User: The target is a bacterial VOC domain-containing protein, and the binder is a 76-residue minibinder.

Target sequence: MKVKRIVMNLYAPDVALAASFYRDLFELDVLMDHGWLVTLGCAERMTVQMSLASEGGSGTLVPDLSIEVDDLDAILARVRDAGLPIEYGPADEPWGVRRFYLRDPFGRLVNVLVHT

Starting binder: SKEALEAFKKEKKEEAERVYKKYGDKNSPGFKQPFRYFLLLIENAKNEEKALRIIRTFTEVAKRMAEQAKKRKKRQ

Predicted starting complex, target first:
Amino acid sequence: MKVKRIVMNLYAPDVALAASFYRDLFELDVLMDHGWLVTLGCAERMTVQMSLASEGGSGTLVPDLSIEVDDLDAILARVRDAGLPIEYGPADEPWGVRRFYLRDPFGRLVNVLVHT
Amino acid sequence: SKEALEAFKKEKKEEAERVYKKYGDKNSPGFKQPFRYFLLLIENAKNEEKALRIIRTFTEVAKRMAEQAKKRKKRQ
Repeated sequence: MKVKRIVMNLYAPDVALAASFYRDLFELDVLMDHGWLVTLGCAERMTVQMSLASEGGSGTLVPDLSIEVDDLDAILARVRDAGLPIEYGPADEPWGVRRFYLRDPFGRLVNVLVHT
Repeated sequence: SKEALEAFKKEKKEEAERVYKKYGDKNSPGFKQPFRYFLLLIENAKNEEKALRIIRTFTEVAKRMAEQAKKRKKRQ
């Protein structure tokens, strides 16, 4: 027996609003759309994983999800242009990432990062 | 002017509150988060055009959420 995939499910009373937030910032594709459930993604591969944390690091709250990107400044520019507040960062962390936090329309704390 | 923009934003935040009261249920906490989200977007808008687009989007979201809640109540 092996775990093949771990997918998070985020409650969103308005699925369209939630989907637009993640698609507009991260250019994710719609992989499946049942109306009441939308799955977003891209062609990148990752090791099946999940993180469990007792703290967010650097005195911050534990984020609800982490999204690693290849160009943090591009995402920062989109966030700023949209008028979305940045709750933490951008900051260089001693464990080898540069990151910032923001909230989605339903209050999820999103950690956006790049490895340095 | 900066004063004109801030007055416009204040008016649009008051409009957002009226939309929230019209379409939101007091006991529907799922509506409070997008209300707060859109209020922050209005506050951070850099011009009147952006603030106007934001309130229009919030209004459409509020109507959609209210219509979905109405459909759930009728399924009996």

How does this design sit on the target?

Reply: All structures and binding effects here are computed, not measured. On binder helix 2, Q33 and P34 rest against target F106, while Y37 nestles among target F21, L84, D104 and P105. Binder F38, L40 and L41 meet target L17, P85 and L84 respectively, and N44 hydrogen-bonds to the backbone of target G83.

On binder helix 3, V61 touches target D14 and L17, M65 lies against target P13 and D14, and R64 forms a salt bridge with target D14.

User: What does the binder mutation Q33->N do?

Reply: The modelled interaction gets much weaker, with no reliable placement of the binder. Asparagine keeps the amide but is one carbon shorter, so in this design it may struggle to reach target F106.

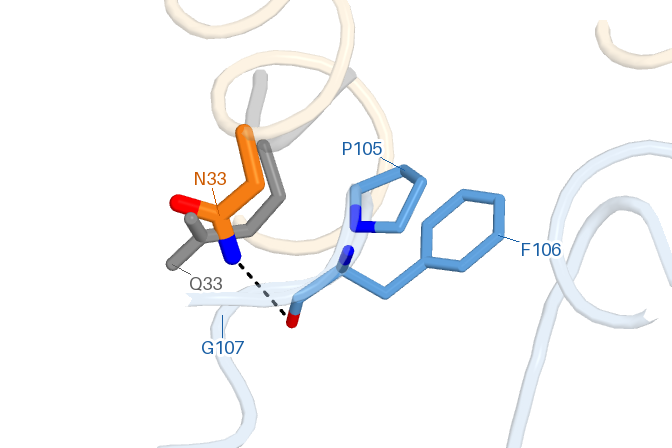
Q33->N near target P105, F106 and G107, with the old side chain gray, the new one orange and target residues blue. The close-ups each come from a single predicted structure, whose polar contacts are dashed; the description keeps to bonds found in a majority of the models.

User: What about Y37->I + R64->N?

Reply: Predicted binding weakens sharply, and the pose becomes uncertain. The step removes both a ring that spans a largely hydrophobic patch and the charge paired with target D14. Either loss could be responsible.

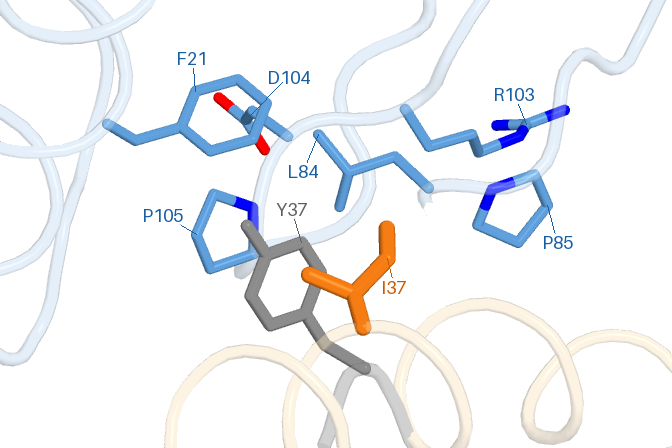
Y37->I beside target F21, L84, P85, R103, D104 and P105.

User: And F58->Y, on helix 3?

Reply: The modelled interaction gets stronger, and this becomes the working design. Neither ring makes a lasting contact with the target, so the contacts don't explain why the added hydroxyl helps.

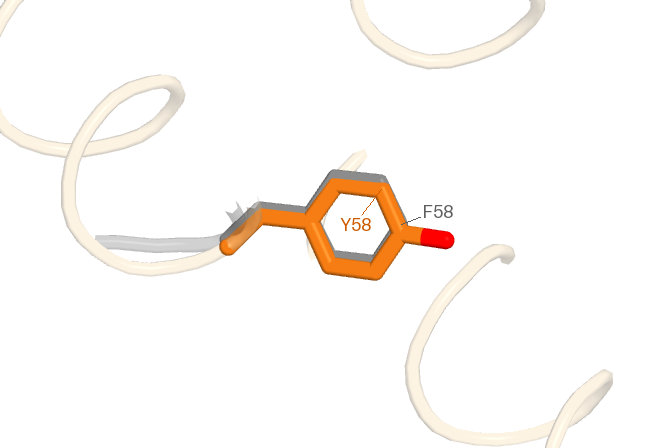
F58->Y, with no target residue near enough to draw.

User: How does Q33->N fare on that background?

Reply: It leaves the modelled interaction far weaker, without a dependable pose. In the working design, Q33 both touches target F106 and hydrogen-bonds to its backbone, a geometry the shorter amide may not manage here.

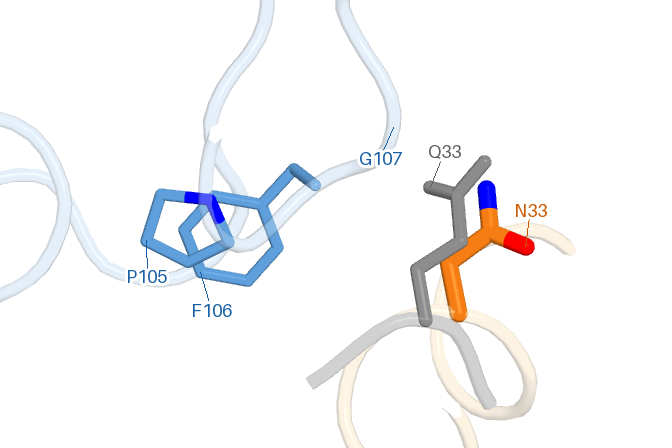
Q33->N alongside target P105, F106 and G107.

User: What happens with F38->V + V61->F?

Reply: There is a large drop in predicted binding, and no convincing pose. Both original residues touch target L17, from different helices. Swapping them preserves overall hydrophobicity, which suggests that where the bulk sits matters.

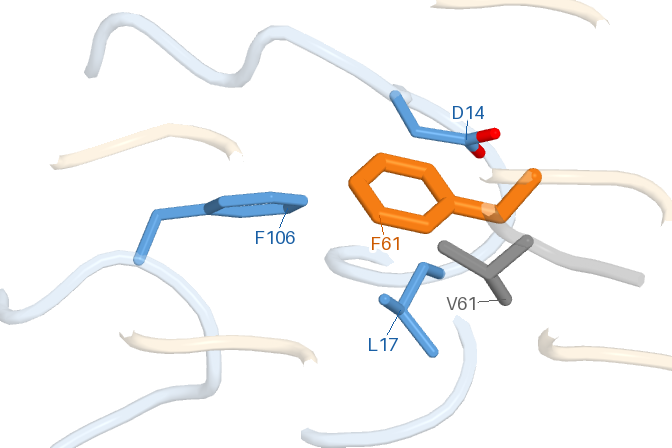
V61->F near target D14, L17 and F106.

User: And L41->V + R53->K?

Reply: The computed interaction is much weaker. Leucine sits against target L84, whereas the shorter valine only grazes target A82, G83 and L84. Binder position 53, on helix 3, has no stable target contact either way, so lost packing is the likelier cause, though it isn't isolated.

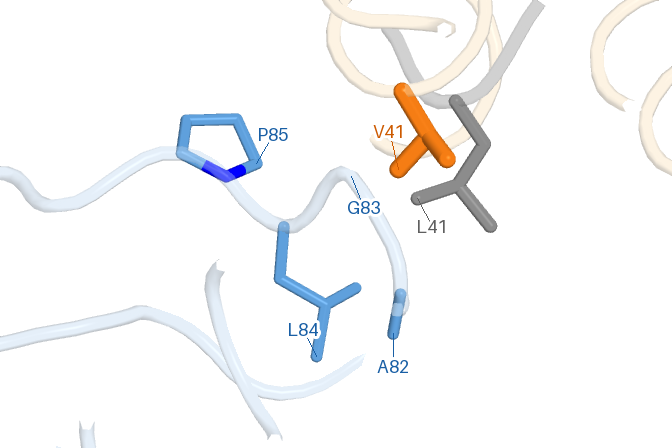
L41->V beside target A82, G83, L84 and P85.

User: What does Q33->E do?

Reply: Modelled binding is essentially unchanged, and the working design keeps Q33. Glutamate loses the backbone hydrogen bond but still lies against target F106. Since it matches glutamine in length, reach may matter more here than that bond.

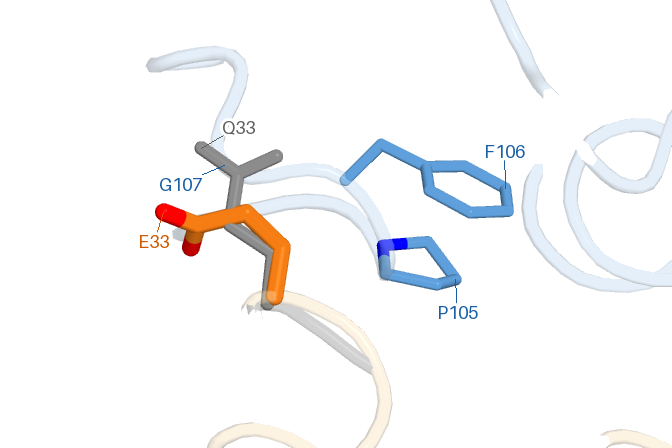
Q33->E near target P105, F106 and G107.

User: How about K46->Y, in the loop between helices 2 and 3?

Reply: This step weakens the modelled interaction. The working design's K46 forms a salt bridge with target D81. Tyrosine only brushes that aspartate and has no positive charge to offer it.

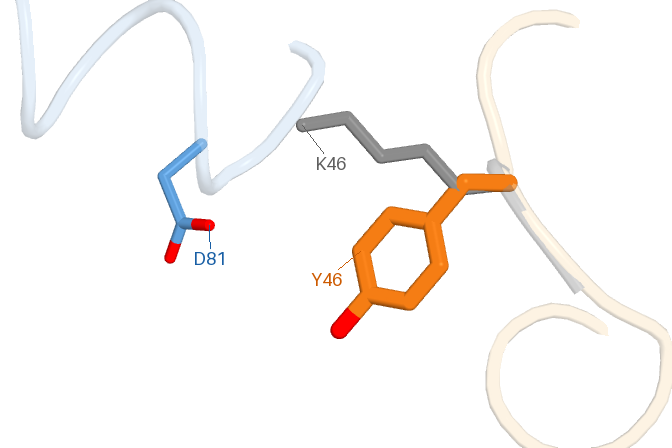
K46->Y beside target D81.

User: What comes of Q33->R + M65->E?

Reply: Predicted binding gets far weaker, and the binder's placement is unclear. In the working design, M65 touches target P13, D14 and F106, so glutamate there may be repelled by the aspartate. Arginine may also fit poorly where Q33 meets target F106.

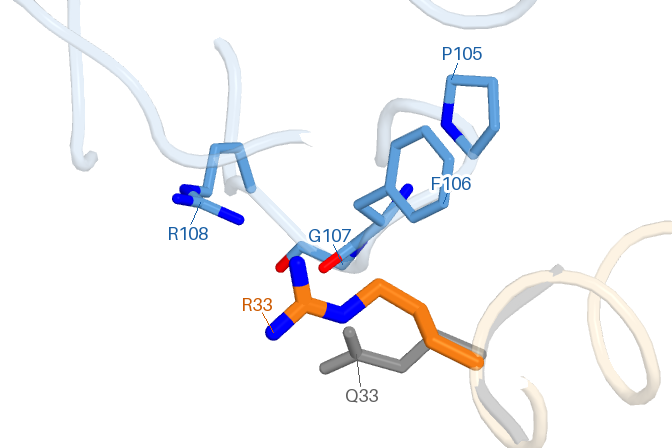
Q33->R laid onto the earlier pose, near target P105, F106, G107 and R108.

User: And N44->V + M65->K?

Reply: The modelled interaction weakens greatly, leaving no trustworthy pose. Valine's side chain cannot hydrogen-bond to the backbone of target G83, and lysine puts a charge where methionine supplies nonpolar packing. Any attraction to target D14 seems insufficient to compensate.

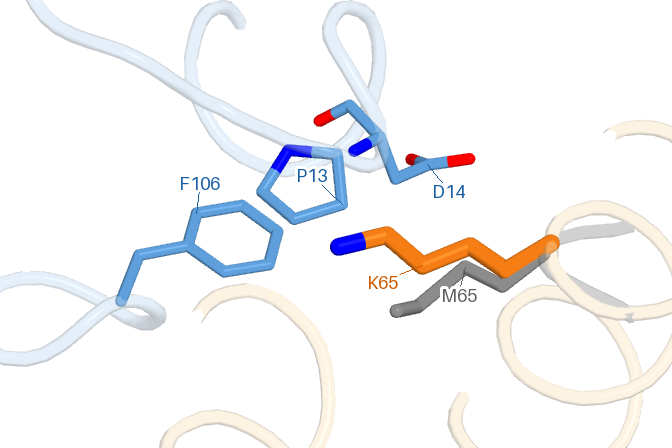
M65->K laid onto the earlier pose, near target P13, D14 and F106.

User: What about Q33->G?

Reply: The computed interaction becomes much weaker, and the binder sits differently. Both the packing and the hydrogen bond with target F106 disappear, and glycine merely skims target P85. Having no side chain, it may also loosen the helix.

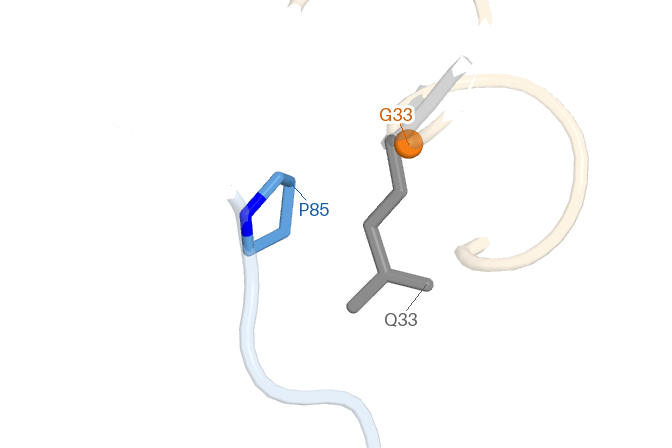
Q33->G near target P85, with the old binder laid onto the variant's pose.

User: How does L41->A + R64->Y fare?

Reply: Modelled binding falls steeply, with no clear arrangement of the complex. Alanine removes most of the side chain that meets target L84, while tyrosine cannot replace the salt bridge to target D14. Their effects can't be separated.

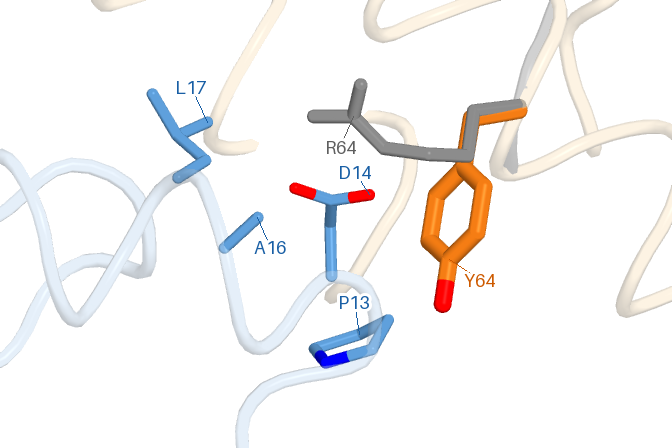
R64->Y laid onto the earlier pose, near target P13, D14, A16 and L17.

User: And R64->K + M65->L?

Reply: The predicted interaction is far weaker, and the pose unreliable. Charge and hydrophobicity are conserved, so the surface around target D14 may need arginine's broad guanidinium group, methionine's flexible, unbranched chain, or both.

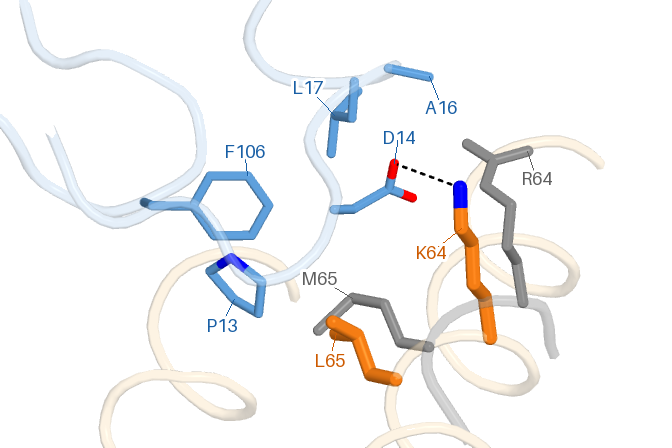
R64->K + M65->L beside target P13, D14, A16, L17 and F106.

User: What does K46->D do?

Reply: It makes the modelled interaction weaker. The salt bridge to target D81 goes, and no stable contact replaces it. Together with the tyrosine result, this suggests that positive charge is what this loop position contributes.

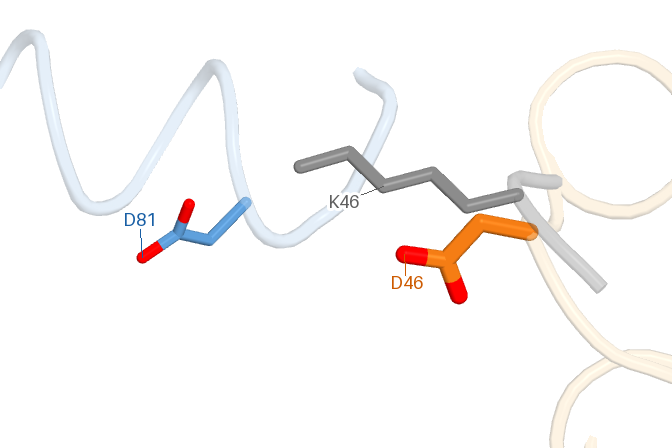
K46->D near target D81.

User: What about F38->D + L41->V?

Reply: Binding is predicted to be much weaker, with no settled pose. Aspartate puts a charge where phenylalanine covers target L17, and valine shortens the reach toward target L84. Both plausibly erode hydrophobic packing.

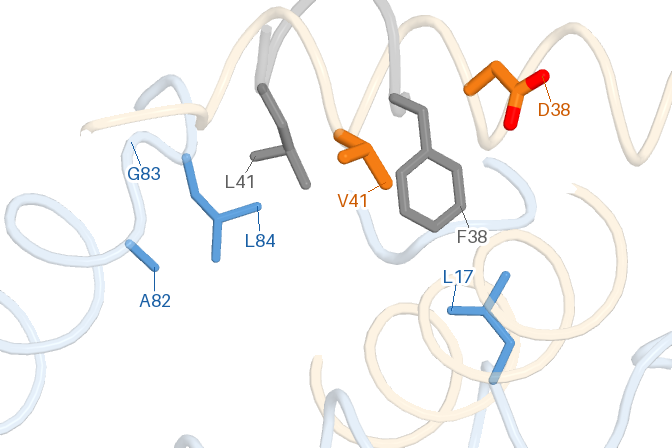
F38->D + L41->V laid onto the earlier pose, near target L17, A82, G83 and L84.

User: And P29->K + T57->K, on helices 2 and 3?

Reply: The modelled interaction strengthens, and both mutations join the working design. Neither position holds a target contact before or after, but binder K50 gains a hydrogen bond to the backbone of target D81. The benefit may be indirect, perhaps a small shift in the helices, and neither mutation can take sole credit.

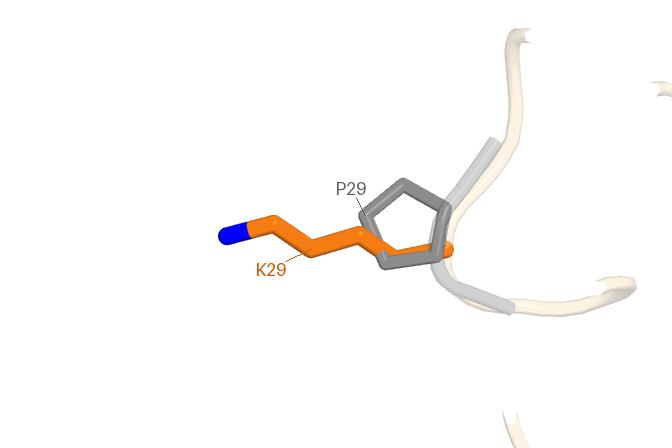
P29->K, with no target residue near enough to draw.

User: What happens with G30->D + L40->A, both on helix 2?

Reply: This step makes the computed interaction stronger, so the working design takes both. Glycine only grazes target P13 and F106, whereas aspartate hydrogen-bonds to target Y11 and rests against target Y11 and P13. Alanine keeps leucine's contact with target P85, and binder L41 now also touches target G83. The new hydrogen bond is a plausible contributor, though the mutations aren't tested apart.

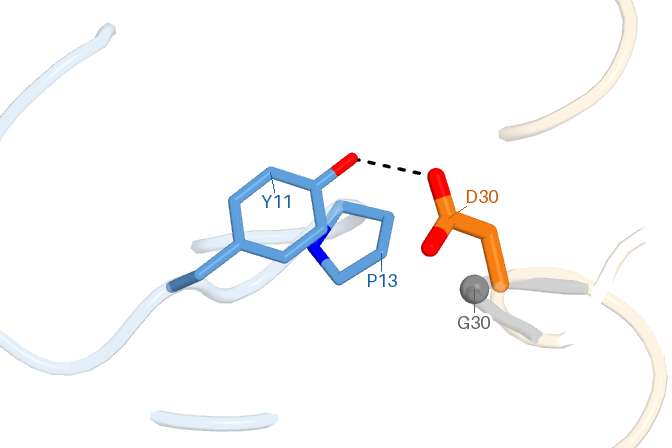
G30->D beside target Y11 and P13.

User: And Q33->N + F35->Y, on the same helix?

Reply: The modelled interaction holds about level, and the working design stays as it is. Asparagine keeps both the packing and the backbone hydrogen bond with target F106, while binder position 35 makes no lasting target contact with either ring. The earlier cost of Q33->N therefore seems to depend on context: the mutations adopted since, or F35->Y itself, may accommodate the shorter side chain.

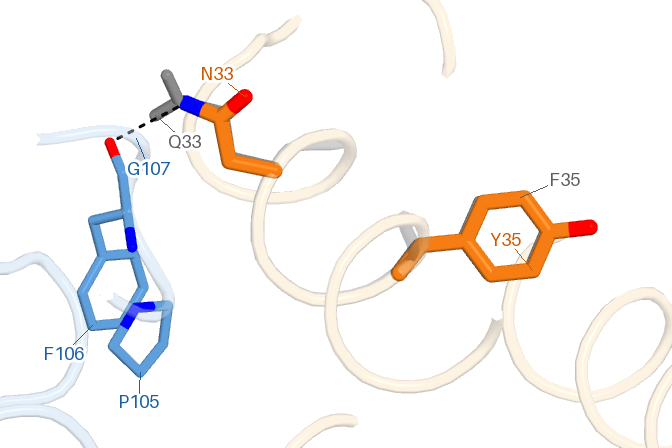
Q33->N + F35->Y, shown with target P105, F106 and G107.

User: Which design is best overall?

Reply: The one carrying P29->K + G30->D + L40->A + T57->K + F58->Y. Its modelled interaction is much stronger than the starting design's, and its interface is predicted with confidence.

Final binder: SKEALEAFKKEKKEEAERVYKKYGDKNSKDFKQPFRYFLALIENAKNEEKALRIIRKYTEVAKRMAEQAKKRKKRQ

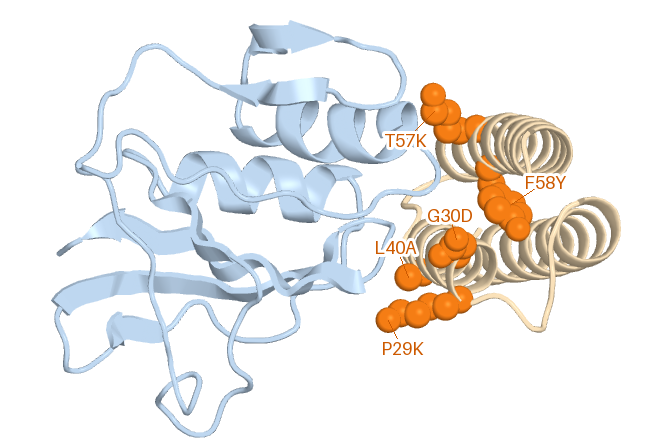
The final complex, with the target pale blue, the binder pale orange and side chains that differ from the start as orange spheres.

User: So what does this target want from a binder?

Reply: The predictions favor a closely fitted hydrophobic center. That means aromatic Y37 among target F21, L84 and P105, binder F38 and V61 on target L17, a full-length leucine at 41 against target L84, and binder P34 and M65 on target F106. Alanine suffices at binder position 40, at least alongside D30. Much of this evidence comes from paired mutations, so individual roles remain inferences.

Around that center, they favor positive side chains facing the target's aspartates: binder R64 with target D14, and binder K46 and K50 with target D81. Hydrogen bonds complete the rim, from binder D30 to target Y11, and from binder Q33, N44 and R72 to the target backbone at F106, G83 and P13 respectively. Glutamine is the dependable choice at binder position 33, with glutamate tolerated and asparagine only in one setting. Binder Y58 and the pair K29 and K57 are favored without steady target contacts.

The predictions argue against glycine at 33, removing the positive charge at 46, and combinations that shrink, charge or rearrange the central hydrophobic residues. Even conservative replacement of binder R64 and M65 together is best avoided.